# Mutating a minibinder against nucleoid-associated protein COA45_06615

The starting design is a 93-residue minibinder that lays its first two helices against the largely helical nucleoid-associated protein COA45_06615 from Pseudomonadota. Every structure here is predicted, and every binding outcome is computed from those structures rather than measured.

Target sequence: MNFQKMMKQAQEMQFKLQEVQEKLKDIEVTAESGGGLVKVRMSCSGKVLHIDIDDSLLASDKETLEDLITAAMNNANDTKEERIKSETKSLMEGLDLPAGMGG

Starting design: HGLSREERREREREIVREKLEQVEELVEDFKRFVERYGRKNPDFAFLYRDFLKSQLRRVPEIIREDHGIELNEEALEVLDRFIEELDEAVRGL

Structure prediction before any mutation:
Amino acid sequence: MNFQKMMKQAQEMQFKLQEVQEKLKDIEVTAESGGGLVKVRMSCSGKVLHIDIDDSLLASDKETLEDLITAAMNNANDTKEERIKSETKSLMEGLDLPAGMGG
Amino acid sequence: HGLSREERREREREIVREKLEQVEELVEDFKRFVERYGRKNPDFAFLYRDFLKSQLRRVPEIIREDHGIELNEEALEVLDRFIEELDEAVRGL
Repeated sequence: MNFQKMMKQAQEMQFKLQEVQEKLKDIEVTAESGGGLVKVRMSCSGKVLHIDIDDSLLASDKETLEDLITAAMNNANDTKEERIKSETKSLMEGLDLPAGMGG
Repeated sequence: HGLSREERREREREIVREKLEQVEELVEDFKRFVERYGRKNPDFAFLYRDFLKSQLRRVPEIIREDHGIELNEEALEVLDRFIEELDEAVRGL
């Protein structure tokens, strides 16, 4: 019946969202700045997992290092947000959404 | 011993109560989801909130189609309160 279908779809969405939410810790993104002189690896849960700084940058002034780290971190955050949006969109396409989509 | 007209109306009220209790459980499950995951990923909470609101707004039509029952004002107010609870659950995010 239509009510039980509604309930099942709501429960399925909850399970899928929980599943994706738990997987975000295991989904990693990378980003860089300065043509690769600073590389950042970040989980989609928001944890910075690693920062790699090229040895040549350690001889640079402090402001250059700080600027490139900042840029790499912002790029990593942007990539993370794009990945989460992609995972969310894939989730929504995998659900057969009834009221908003089917009428 | 057949069912009186008043007993049939009471049976219809029980059907509505059962359906609204199931909706209430969805709302409580949503609140638990928001408590556990909402701060880490507010966009999921907002998406889930929007989805549930769209479903709850259709409940009167669905019950009418499934059972031939029109919800009274009291039941409609319960649904409106559930919809408000969904919005309130995400306001702190």

The binder's Lys19, Val23 and Ile62 gather around target Phe3, while its Phe44, Tyr48 and Phe51 follow the target's first helix from Gln9 to Gln21. This is the first working design. Mutated positions always belong to the binder.

## Step 1: Arg19, Phe29 and Phe37

This step puts arginine in place of Lys19 and phenylalanine in place of both Asp29 and Tyr37. Lys19 touches target Phe3, Asp29 grazes target Gln14, and Tyr37 meets target Gln18 and Gln21 and hydrogen-bonds to Glu22. The predicted consequence is roughly preserved binding, and the working design stays. Phe29 adds packing on target Gln11 and Gln14, perhaps offsetting the hydrogen bond that Phe37 cannot make.

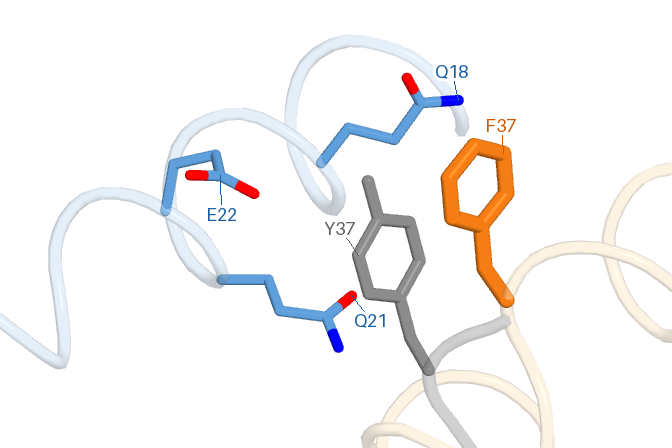
Phenylalanine (orange) in place of Tyr37 (gray), with target Gln18, Gln21 and Glu22 (blue). The close-ups each come from a single predicted structure, whose polar contacts are dashed; the text counts only contacts that most of the models share.

## Step 2: Trp19, Lys36 and Tyr66

Tryptophan goes in place of Lys19, lysine in place of Arg36, which grazes target Glu22, and tyrosine in place of Asp66, which hydrogen-bonds to the backbone of target Asn2 and Phe3. The variant shows a large predicted loss of affinity. Trp19 still touches target Phe3, but Tyr66 makes neither hydrogen bond, which may unsettle the target's N-terminus.

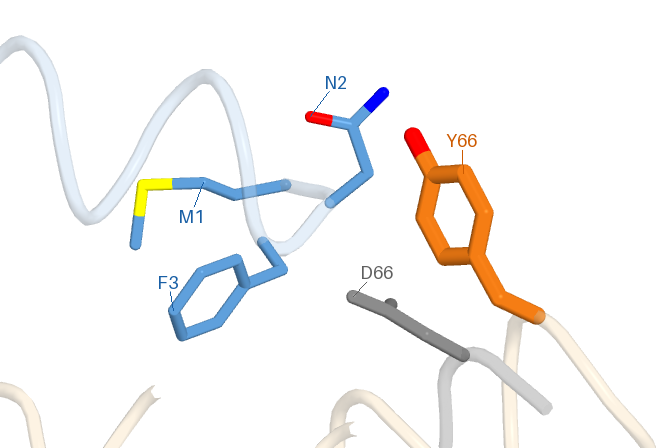
Tyrosine in place of Asp66, with target Met1, Asn2 and Phe3.

## Step 3: Tyr41, Ser43 and Phe54

The mutations are tyrosine in place of Asn41, serine in place of Asp43 and phenylalanine in place of Ser54. Only Asn41, in the loop between the helices, reaches the target, brushing Gln21, Leu24 and Ile84. After these mutations, the binder is expected to gain affinity, and it becomes the working design. Tyr41 settles against those three residues, Ser43 grazes target Ile84 and Thr88, and Phe54 covers target Pro98 and Met101. The rings probably bury more nonpolar surface, though no mutation is tested alone.

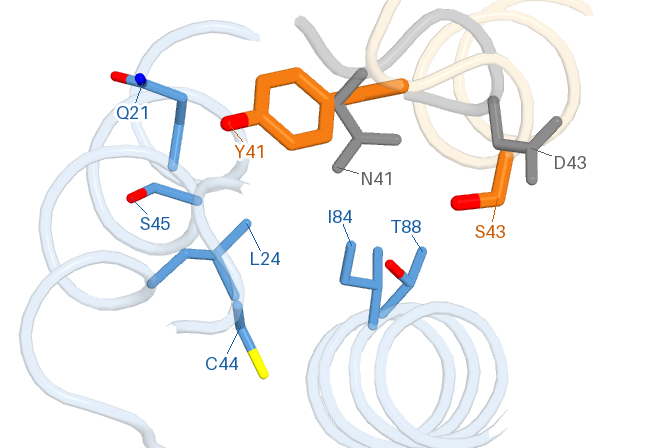
Tyrosine in place of Asn41 and serine in place of Asp43, with target Gln21, Leu24, Ile84 and Thr88.

## Step 4: Ala22 and Gln40

Alanine goes in place of Gln22, which touches target Phe3 and hydrogen-bonds to Gln4, and glutamine in place of Lys40, which bonds to the backbone of target Ser45. The binder's modelled hold is essentially unchanged, and neither mutation is kept. Gln40 retains the backbone bond and Ala22 the packing, so the bond to target Gln4 seems dispensable.

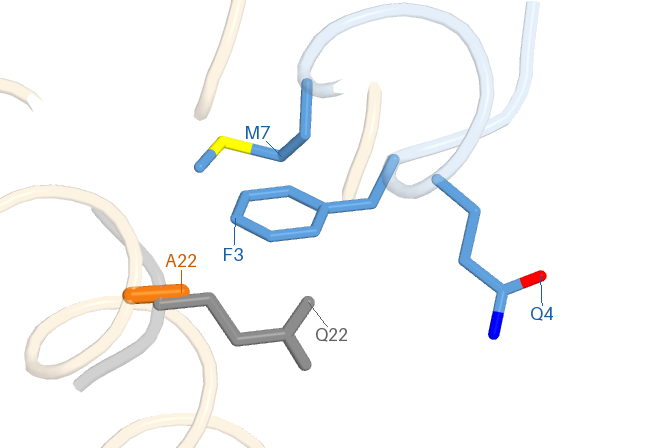
Alanine in place of Gln22, with target Phe3, Gln4 and Met7.

## Step 5: His51 and Met62

This step puts histidine in place of Phe51, which spans target Gln9, Ala10, Met13, Leu97 and Met101, and methionine in place of Ile62, which touches target Asn2, Phe3 and Met6. The predicted consequence is weakened binding. Met62 keeps its partners, but His51 reaches only target Met13. A smaller, polar ring probably suits this greasy patch poorly.

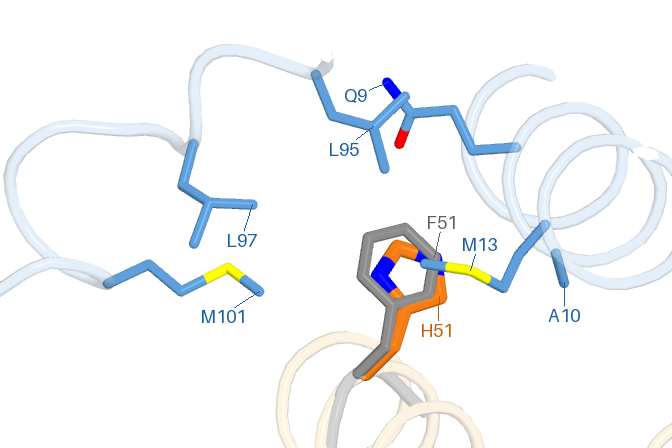
Histidine in place of Phe51, with target Ala10, Met13, Leu97 and Met101.

## Step 6: Phe41 and Leu55

Phenylalanine goes in place of Tyr41, beside target Leu24, and leucine in place of Gln55, which touches target Met6 and hydrogen-bonds to Gln9. The variant loses predicted affinity. Phe41 keeps the same packing, and Leu55 trades its hydrogen bond for contact with target Met1 and Ala10. Binder residues 22 and 40 also lose hydrogen bonds, but the contacts identify no clear cause.

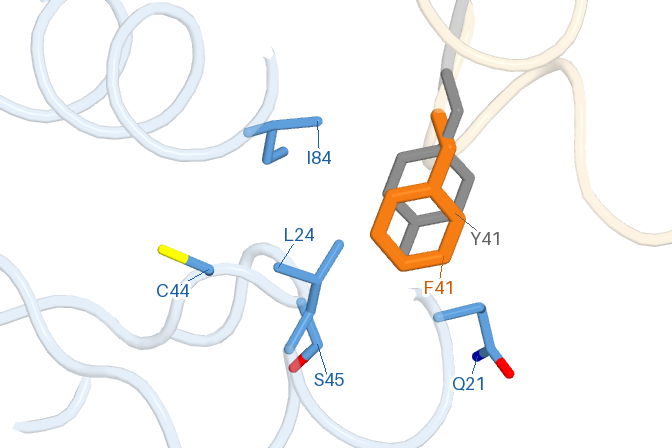
Phenylalanine in place of Tyr41, with target Gln21, Leu24 and Ile84.

## Step 7: Leu44 and Leu55

Leucine goes in place of both Gln55 and Phe44, whose ring rests on target Leu17, Val20, Gln21 and Leu24. Afterwards, the binder is expected to exceed the working design in affinity, and both mutations carry forward. Leu55 touches target Met6, while Leu44 bridges two target helices through Leu17, Val20, Ile84 and Thr88, a groove it may fit better than a ring. Leu55 appears in both this step and the last, so its partner mutation seems to matter.

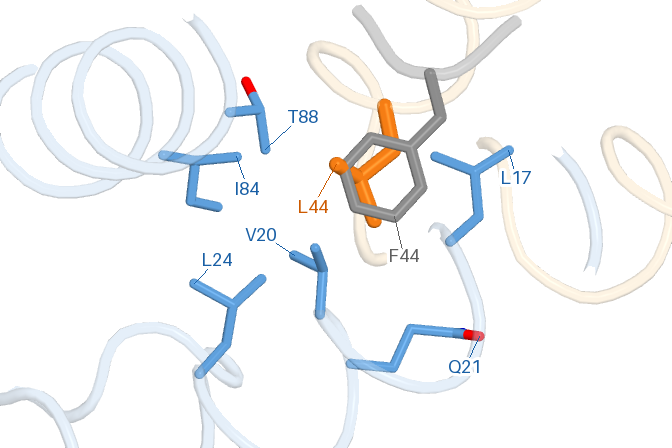
Leucine in place of Phe44, with target Leu17, Val20, Ile84 and Thr88.

## Step 8: His44, Asn47 and Val55

The mutations are histidine in place of Leu44, asparagine in place of Leu47, which touches target Leu91 and Met92, and valine in place of Leu55, beside target Met6. The modelled hold loosens sharply. Val55 keeps its contact, but Asn47 reaches only target Thr88, and His44 gives up target Val20 and Ile84 while hydrogen-bonding to Gln21 and the Leu17 backbone. Those bonds apparently cannot replace hydrophobic packing.

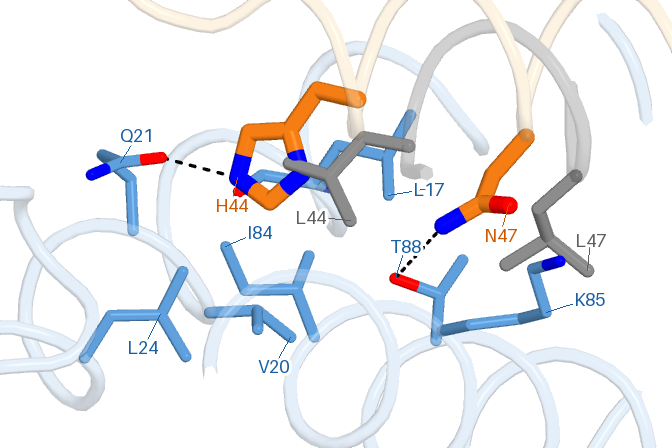
Histidine in place of Leu44 and asparagine in place of Leu47, with target Leu17, Gln21 and Thr88.

## Step 9: Ala43 and Lys44

Alanine goes in place of Ser43, which now hydrogen-bonds to target Glu81 and touches Ile84, and lysine in place of Leu44 in the groove. The predicted consequence is greatly weakened binding. Ala43 makes no lasting contact, and Lys44 retains only target Leu17 and Thr88. The missing hydroxyl and the charge among nonpolar residues may both contribute.

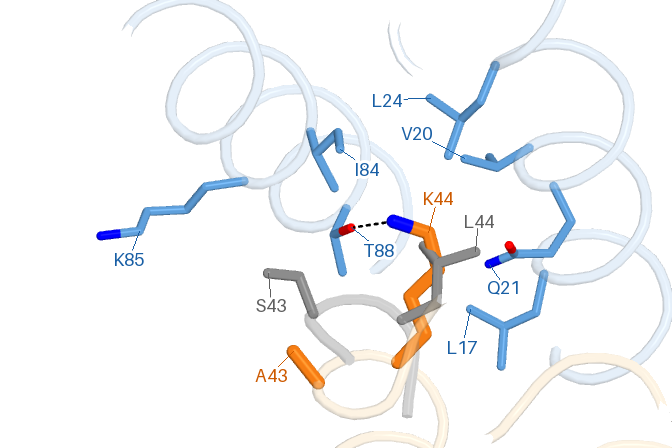
Lysine in place of Leu44 and alanine in place of Ser43, with target Leu17, Val20, Ile84 and Thr88.

## Step 10: Ala19 and Val51

Alanine goes in place of Lys19, beside target Phe3, and valine in place of Phe51, now touching target Gln9, Ala10, Met13, Met92, Leu95 and Leu97. The variant has lower predicted affinity. Ala19 keeps its contact, but Val51 seems too short, missing target Gln9, Ala10 and Leu95.

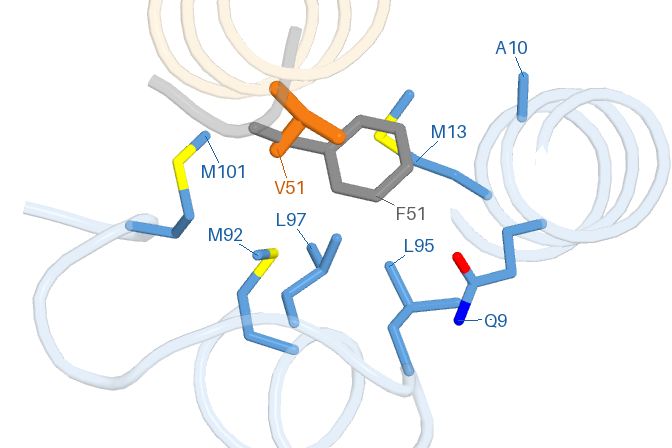
Valine in place of Phe51, with target Met13, Met92, Leu95 and Leu97.

## Step 11: Val26, Lys43 and Met51

This step puts valine in place of Leu26, which touches target Met7 and Ala10, lysine in place of Ser43, the partner of target Glu81, and methionine in place of Phe51. The binder is then expected to fall far below the working design in affinity. Val26 keeps its contacts, but Lys43 only grazes target Glu81 despite their opposite charges. Met51 gains target Met101 but misses Gln9, Ala10 and Leu95, so positions 43 and 51 are both suspects.

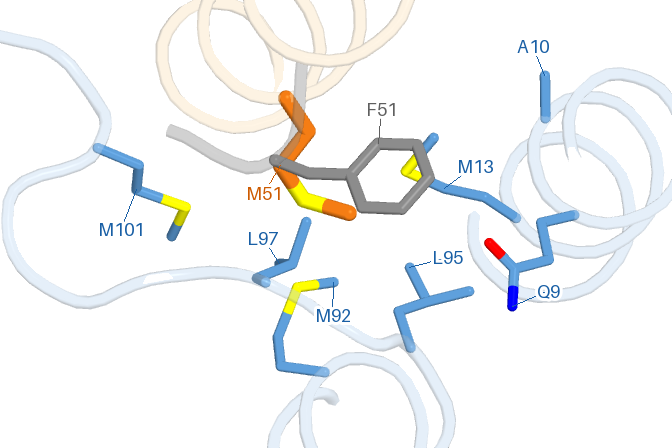
Methionine in place of Phe51, with target Met13, Met92, Leu97 and Met101.

## Step 12: Val19, Val22 and Val51

Valine goes in place of Lys19 and Gln22, both on target Phe3, and of Phe51 in its nonpolar patch. The modelled hold loosens markedly. Val19 and Val22 keep their contacts, while Val51 falls short as before. The contacts do not explain the steeper loss, although valine's poor helix propensity might.

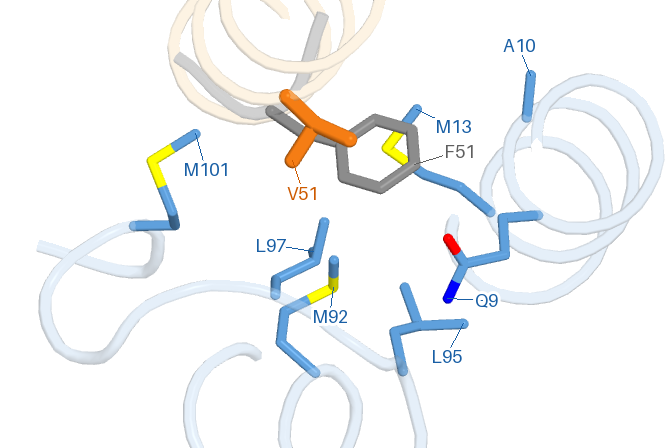
Valine in place of Phe51, with target Gln9, Ala10, Met13 and Leu95.

## Step 13: Gly33, Ile37 and Leu51

The mutations are glycine in place of Phe33, on target Leu17, isoleucine in place of Tyr37, on target Gln21, and leucine in place of Phe51. The predicted consequence is much weaker binding. Ile37 keeps its contact, but Leu51 reaches only target Met13, Met92 and Met101. Gly33 loses touch with the target and may also destabilize its own helix.

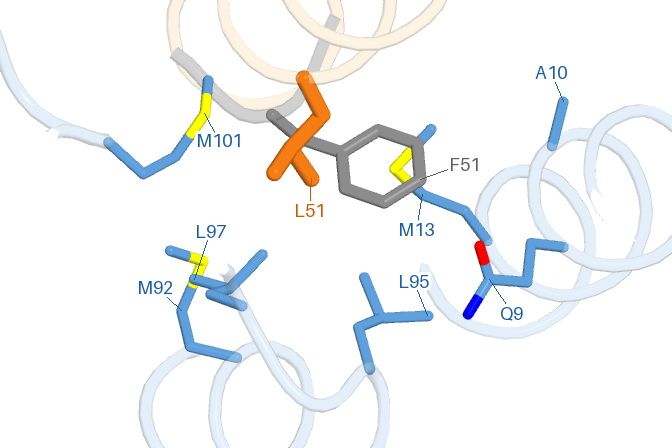
Leucine in place of Phe51, with target Met13, Met92 and Met101.

## Step 14: Gln41, Thr48 and Val55

Glutamine goes in place of Tyr41, threonine in place of Tyr48 and valine in place of Leu55. Tyr41 touches target Gln21, Leu24 and Ser45, while Tyr48 covers target Met13, Gln14 and Leu17 and hydrogen-bonds to Gln14. The variant suffers a large predicted loss of affinity. Gln41 finds the backbone of target Cys44 and Val55 stays on target Met6, but Thr48 retains only target Leu17. Removing two rings probably leaves too little packing.

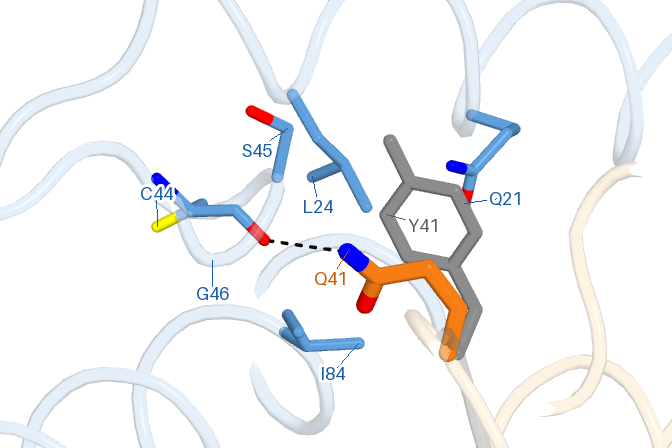
Glutamine in place of Tyr41, with target Gln21, Leu24, Cys44 and Ser45.

## Step 15: Ala22, Ile23 and Gln40

This step puts alanine in place of Gln22 and isoleucine in place of Val23, both on target Phe3, and glutamine in place of Lys40, on target Ser45. The binder is then expected to gain affinity, and it becomes the working design. Ala22 and Ile23 keep their predecessors' contacts, while Gln40 hydrogen-bonds to the backbone of target Ser45 and, through its own backbone, to target Lys80. The other two mutations were neutral in step 4, so the larger Ile23 may help, but the design has changed since then.

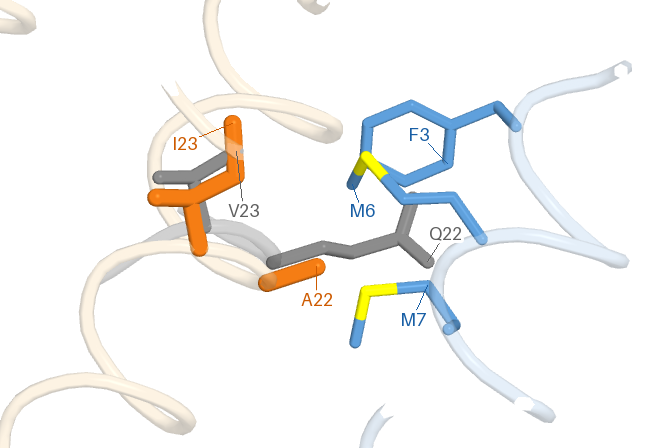
Alanine in place of Gln22 and isoleucine in place of Val23, with target Phe3, Met6 and Met7.

## Step 16: Asn40, Phe50 and Ile59

Asparagine goes in place of Gln40, phenylalanine in place of Asp50, on target Met101, and isoleucine in place of Val59, on target Met6. The modelled hold loosens. Phe50 shifts to target Met92 and Ile59 adds target Phe3, but the shorter Asn40 misses target Ser45. That bond, and those lost from the binder's Asp29 and Tyr48 to target Gln14, may outweigh the new packing.

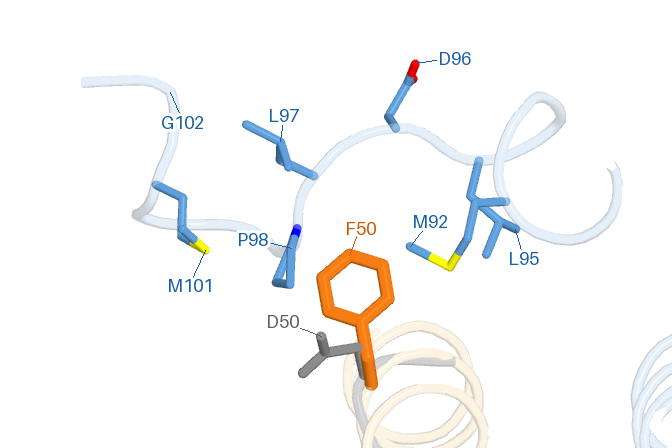
Phenylalanine in place of Asp50, with target Met92 and Met101.

## The final design

The best design overall carries the mutations of steps 3, 7 and 15: Ala22, Ile23, Gln40, Tyr41, Ser43, Leu44, Phe54 and Leu55. It is predicted to bind far better than the start, with a confidently modelled interface.

Final design: HGLSREERREREREIVREKLEAIEELVEDFKRFVERYGRQYPSLAFLYRDFLKFLLRRVPEIIREDHGIELNEEALEVLDRFIEELDEAVRGL

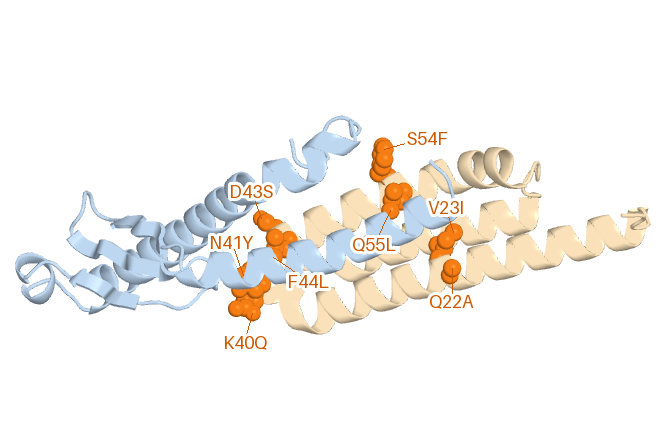
The final complex, with the target pale blue, the binder pale orange and the mutated side chains as orange spheres.

## What the target wants

The predictions favor a long hydrophobic face, although grouped mutations leave individual preferences uncertain. Binder position 51 appears to need phenylalanine to span target Ala10, Met13, Met92 and Leu95, since every variant replacing it fares worse. Leucine suits position 44, between target Leu17, Val20 and Ile84, and position 47, against target Leu91 and Met92. Aromatic rings at 33, 41, 48 and 54 extend the face, while aliphatic side chains at 23, 55 and 62 cover target Phe3 and Met6.

The favored polar contacts join the binder's Gln40 to target Ser45, Ser43 to target Glu81, Tyr48 to target Gln14, and Asp66 to the target's N-terminal backbone. The predictions argue against polar or charged side chains at 44, 47 and 51, shrinking the central rings at 33, 48 and 51, and trading these hydrogen bonds for bulk.